# Side-chain changes in a minibinder against a YitT family protein

The target was a YitT family protein from Bacillaceae, possibly a single domain of it: MIAGLDESKSVTIISDQPDLIAEKIIARLGRGVTHIYGKGGYTKEDKELLYVIVTRLEVAKLKSIIEEIDPNAFVAIEHVNDVMGGRFQKKSIH

The starting design, an 85-residue helical minibinder, served as the first baseline: SNRDILKDIKERIDKIVESGDSDEEILKLLKKIFKVIQKIPENVVLIRAFSGIVKAVENGEGPPEKMKEALEVFLDIVEEEADEQ

Predicted complex (target, then binder):
Amino acid sequence: MIAGLDESKSVTIISDQPDLIAEKIIARLGRGVTHIYGKGGYTKEDKELLYVIVTRLEVAKLKSIIEEIDPNAFVAIEHVNDVMGGRFQKKSIH
Amino acid sequence: SNRDILKDIKERIDKIVESGDSDEEILKLLKKIFKVIQKIPENVVLIRAFSGIVKAVENGEGPPEKMKEALEVFLDIVEEEADEQ
Repeated sequence: MIAGLDESKSVTIISDQPDLIAEKIIARLGRGVTHIYGKGGYTKEDKELLYVIVTRLEVAKLKSIIEEIDPNAFVAIEHVNDVMGGRFQKKSIH
Repeated sequence: SNRDILKDIKERIDKIVESGDSDEEILKLLKKIFKVIQKIPENVVLIRAFSGIVKAVENGEGPPEKMKEALEVFLDIVEEEADEQ
């Protein structure tokens, strides 16, 4: 049973080097990366969040890419919870 | 206002990261952030990113200071996106 092979993972990345990380994700995994920008009201630096969807099999390589570039990056990995995680989203649509 | 809500949340970030516990204060914070995000058009990515950040904080996955920075960056992004309304 290889249940993890079909699972999609949502990955949130916050790093001081987001452009290079995104470039390497596209080049080495072929995954599109969503960029979300914030003007740093707290730090006065432009800040950026990267969001990407990968398969379970790609997670190790994704982590390696990020660690090569910014070992201090924040990386959050979560199952795509279309059924369970969308429970209150579905009800609020009503 | 959204600005007042987000400022209050930021002042509570230290407690969330230091406790690591899921309690009534954390649930109240999650509901407030979620309400701000719901006002932003096309908010699915923000909701999914928020869920991932919250789980990482709850699981203690990483240094506490990095989790605090991640929450602050996320809240800056939410504030910017909400102000564009």

The site was a strand surface bearing target T12, I14, I36, L49, Y51, F74 and E78, bordered by a loop running from K39 through T43. The binder faced it mainly with helices 3 and 4. Nothing was measured, and every structure and outcome described here is a computational prediction.

## A49Q + A70I + D76L

As a result of these changes, predicted affinity fell sharply. Binder A49 had rested on target T12 and L49, and A70 on target F74, while D76 only grazed the loop. No reliable pose emerged, possibly because the larger replacements crowded the interface.

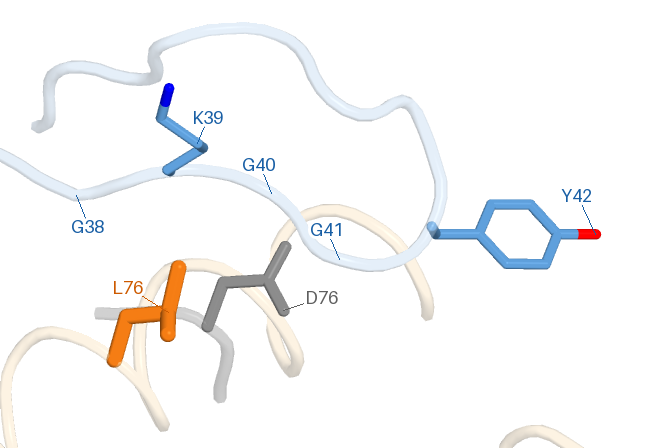
D76L beside target G38 to Y42, with the old side chain gray, the new one orange and target residues blue. Dashes in these pictures mark polar contacts in a single prediction; the text follows the consensus of the predictions, so the two can differ.

## R48L + A70F + E80V

This variant was predicted to bind far less tightly than the baseline. Leucine could not reproduce binder R48's salt bridge with target D82, phenylalanine added bulk at 70, and valine replaced a glutamate lying against target G38 and K39. The binder could not be placed with confidence, leaving the cause unresolved.

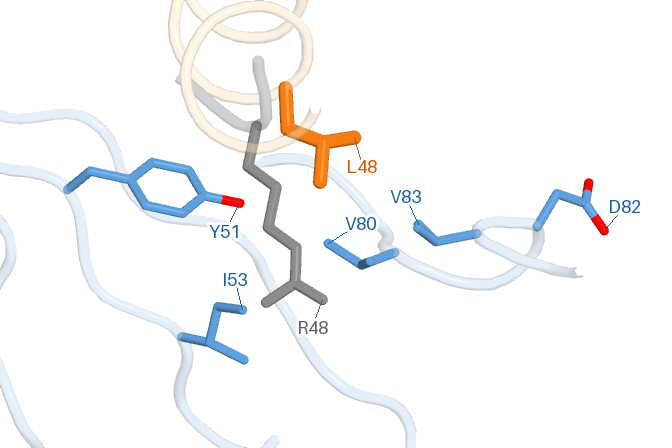
R48L near target Y51 and D82.

## K55S + A70S + D76S

Given these three serines, the model expected greatly diminished binding. Binder K55 and D76 had made only marginal contacts, which cast suspicion on A70S. Even a small polar group may have been unwelcome against target F74, although no dependable pose was available to show this.

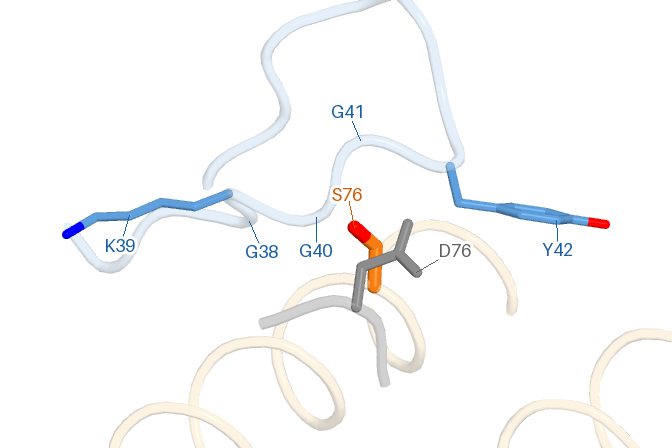
D76S beside target G38 to Y42.

## S51K + I53L + A70D

With these changes, computed affinity dropped steeply, and the pose was again uncertain. Binder S51 had hydrogen-bonded to target E78, and I53 had lain against target T12 and F74. A charge at 70 plausibly suited the aromatic ring poorly. All the designs so far had replaced A70, suggesting a need for a small nonpolar residue, but none changed it alone.

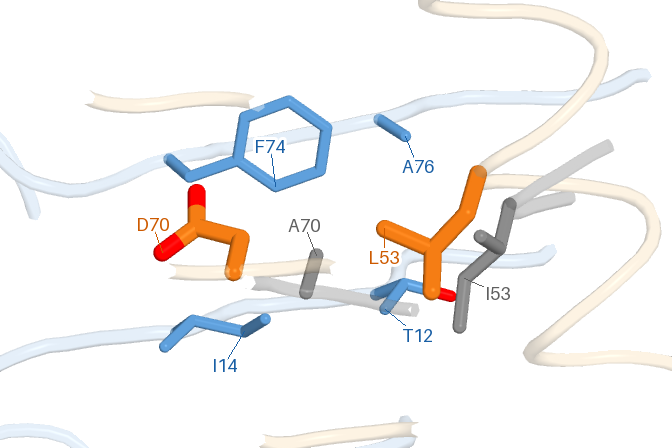
I53L and A70D near target T12, I14 and F74.

## K55R + V73A + F74N

This variant was expected to bind about as well as the baseline, which was retained. Binder R55 formed a salt bridge with target E78, and A73 kept valine's contacts with target I14 and K47, but N74 largely lost touch with target L49. The pose shifted, bringing binder L29 and L75 onto target Y42. Gains and losses may have cancelled.

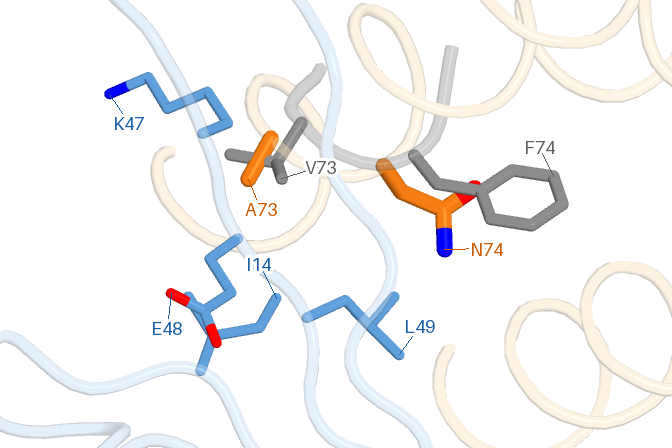
V73A and F74N near target I14, K47 and L49.

## A49S

Given A49S, the model expected greatly improved binding, and this design became the baseline. Alanine had simply touched target T12 and L49, whereas serine hydrogen-bonded to T12. Its hydroxyl probably supplied a partner for the threonine while adding little bulk. The binder also repositioned: K66 paired with target D16, M67 reached target F74, and A70 moved from that ring to target I14.

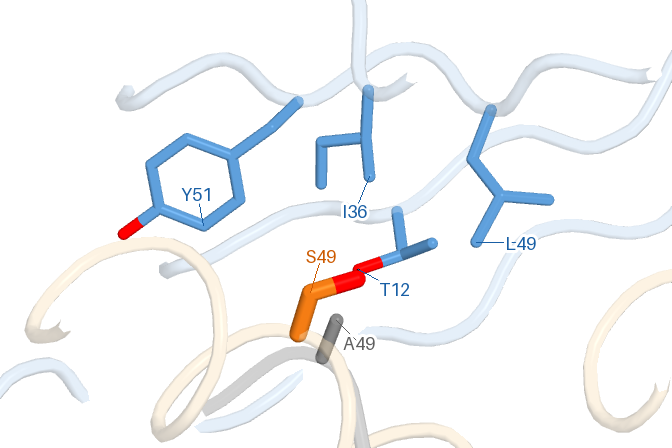
A49S among target T12, I36, L49 and Y51.

## R48T + S49F + M67Y

As a result of these changes, predicted affinity decreased. Binder T48 and F49 each touched more of the target than their predecessors, but the hydrogen bond to target T12 disappeared, and Y67 lost methionine's contact with target F74. In the shifted pose, broader packing apparently did not compensate.

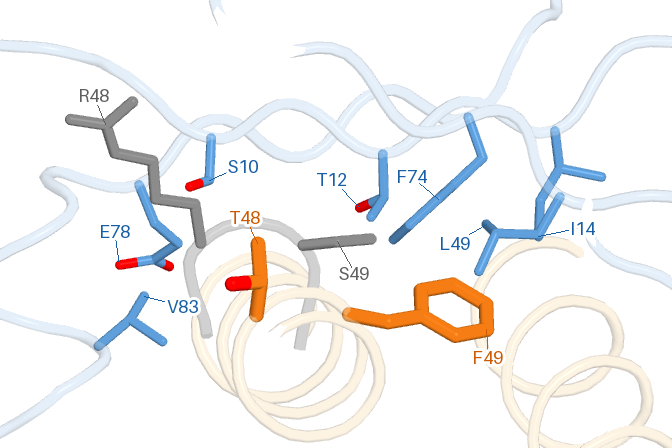
R48T and S49F near target S10, T12, L49 and F74, with the old binder laid onto the new pose.

## V45I

The V45I variant was predicted to match the baseline and was not kept. Isoleucine preserved valine's contacts with target I36 and Y51 and also reached target T34. The position seemed to accommodate either branched hydrophobic residue.

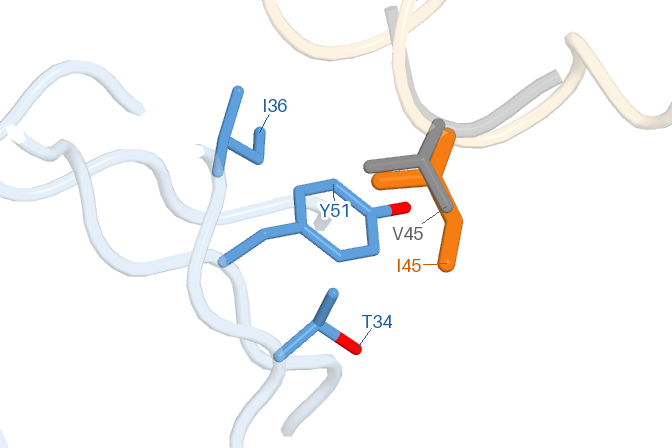
V45I against target T34, I36 and Y51.

## R48K + K55S + E69H

Given this combination, the model expected diminished binding. Binder K48 still lay on target Y51, and H69 removed a negative charge near target D16. However, S55 no longer reached target E78, and binder K66 lost its salt bridge with D16. These losses may have outweighed the relief of repulsion.

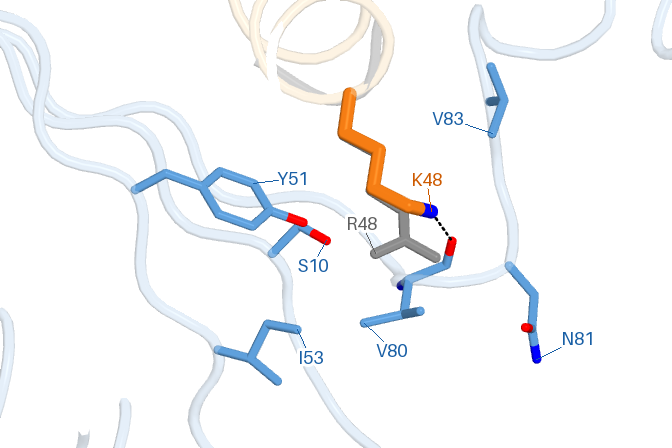
R48K near target Y51 and V80.

## F34V + R48H + P63K

After these changes, computed affinity held roughly steady, and the baseline stood. Binder H48 added a hydrogen bond to target Y51 in an altered pose. V34 lost phenylalanine's contact with target F88, and K63 lost proline's faint one with target F74, suggesting that these contacts were dispensable or were offset.

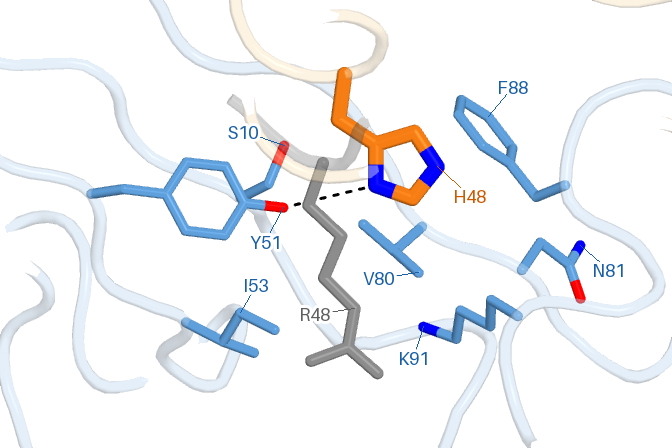
R48H near target S10 and Y51.

## S49I

The S49I variant was predicted to bind less tightly than the baseline. Isoleucine touched target L49 and Y51 but gave up the hydrogen bond to T12, and the displaced binder lost V45's contact with target I36. This single change supported the inference that position 49 favored a small hydroxyl over hydrophobic bulk.

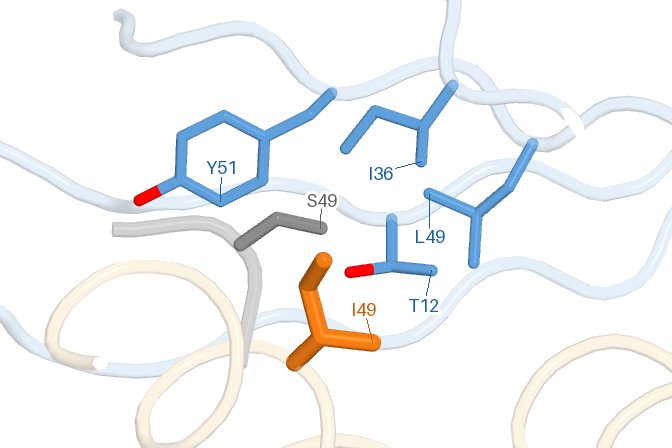
S49I among target T12, I36, L49 and Y51.

## K10E + V73T + E80T

Given these changes, the model expected improved binding, and the design became the baseline. Binder E80 had scarcely reached target K39, whereas T80 settled against G38 and K39 and hydrogen-bonded to the K39 backbone. T73 kept target K47 and exchanged E48 and L49 for I14, while position 10 had no steady contact before or after. A shift in pose also paired binder R12 with target E78. The backbone bond was a plausible contributor, though its share was not isolated.

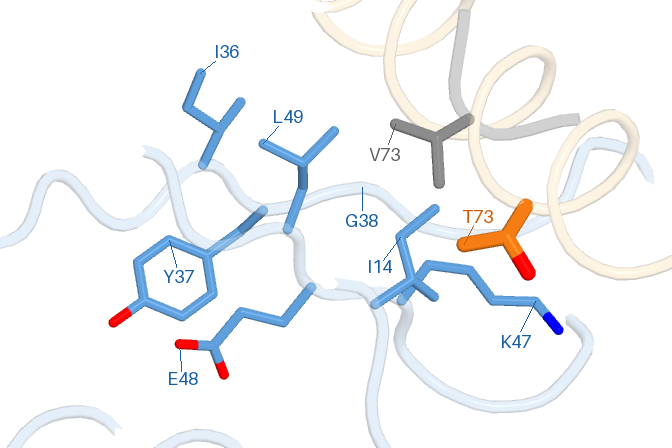
V73T near target I14, K47, E48 and L49.

## R12Q + D76E + I77V

As a result of these changes, predicted affinity decreased greatly. Binder Q12 lost the salt bridge with target E78, and the longer E76 lay on target K47 instead of G40. V77 kept target I36 but lost E48 and L49. Side-chain length on helix 4 may have mattered, but the three effects could not be separated.

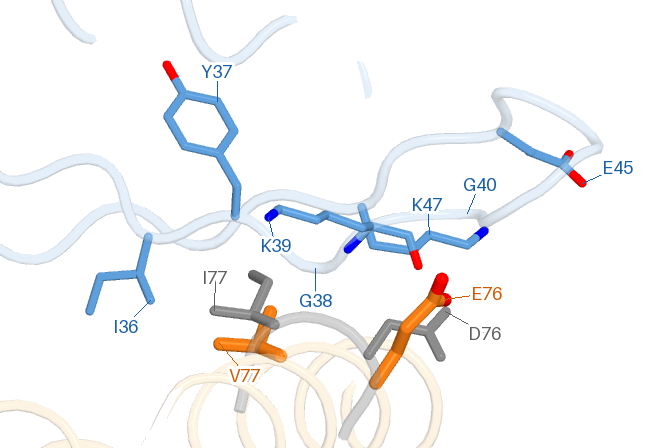
D76E and I77V near target I36, G40 and K47.

## R48F

The R48F variant was expected to bind about as well as the baseline and was set aside. Phenylalanine touched target V83 where arginine had touched Y51, and binder K55 replaced R12 as the partner of target E78. A positive charge at 48 therefore appeared unnecessary in this background.

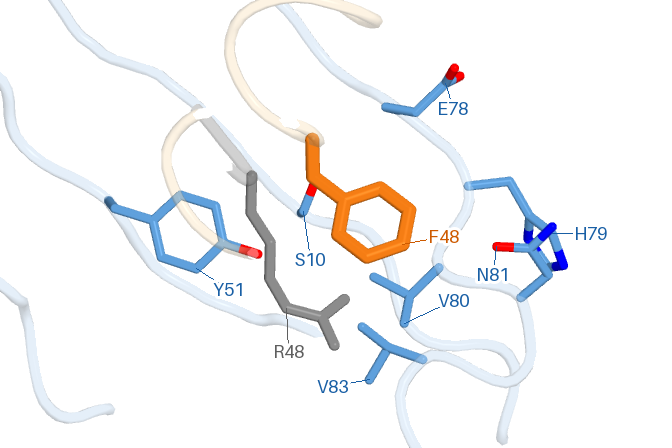
R48F near target Y51 and V83.

## T80I

Given T80I, the model expected diminished binding. Isoleucine still lay against target G38 and K39 but had no hydroxyl to bond with the K39 backbone, and binder E81 lost contact with target I36. Since both side chains are β-branched, the comparison pointed to the hydrogen bond as threonine's advantage.

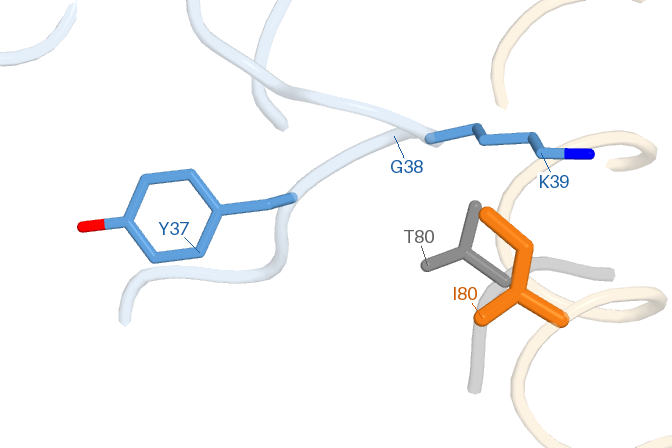
T80I beside target Y37, G38 and K39.

## K7E + K55R + E79I

With these changes, predicted affinity increased, and all three were kept. Binder K55 had only brushed target I77, whereas R55 formed a salt bridge with target E78, as R12 lost its own. I79 gained a contact with target G41, and binder D76 hydrogen-bonded to that glycine's backbone. Position 7 remained without steady contact. The same salt bridge had earlier accompanied no net gain, so the closer fit to the loop may also have contributed.

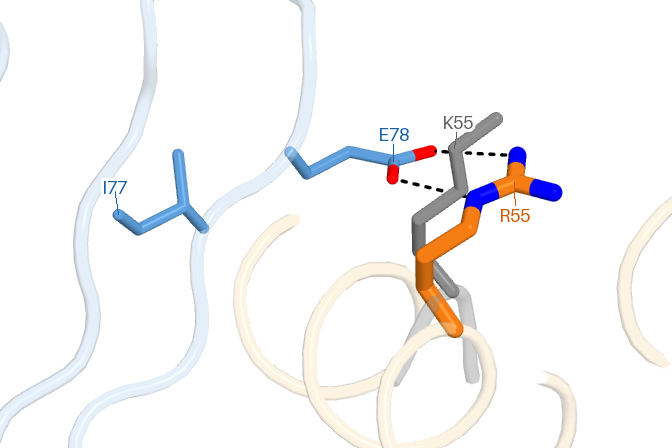
K55R near target I77 and E78.

## The resulting design

The best design overall carried K7E + K10E + A49S + K55R + V73T + E79I + E80T: SNRDILEDIEERIDKIVESGDSDEEILKLLKKIFKVIQKIPENVVLIRSFSGIVRAVENGEGPPEKMKEALETFLDIVITEADEQ

Its modelled interface was confident, and it was predicted to bind far better than the starting design.

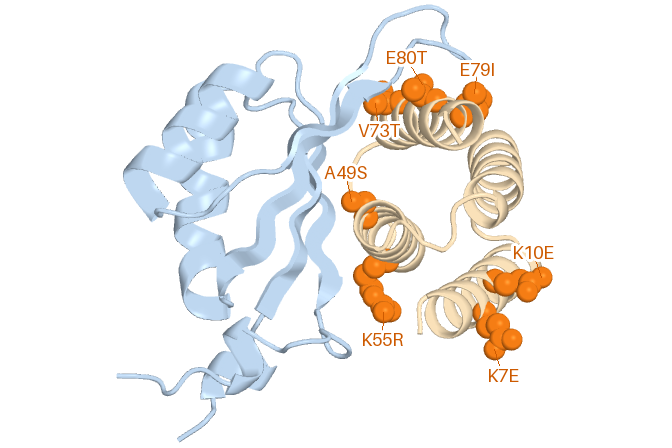
The final complex, with the target pale blue, the binder pale orange and side chains that differ from the start as orange spheres.

## What the predictions favored

The clearest preferences were for small hydroxyl side chains at two binder positions: S49 facing target T12, and T80 facing the target K39 backbone. Isoleucine at either lowered predicted affinity.

Nonpolar residues covered the surrounding surface. Binder V45 and L46 met target I36, binder F74 and I77 met target L49, and binder I53, M67 and A70 met target F74. At the edges, binder S51 and R55 engaged target E78, while D76 hydrogen-bonded along the target loop from G41 to T43. Positions 45 and 48 allowed some variation.

The predictions argued against bulk at 49 and against losing the hydroxyl at 80. More tentatively, because these changes were only made in combinations, they favored leaving A70, D76 and I77 intact.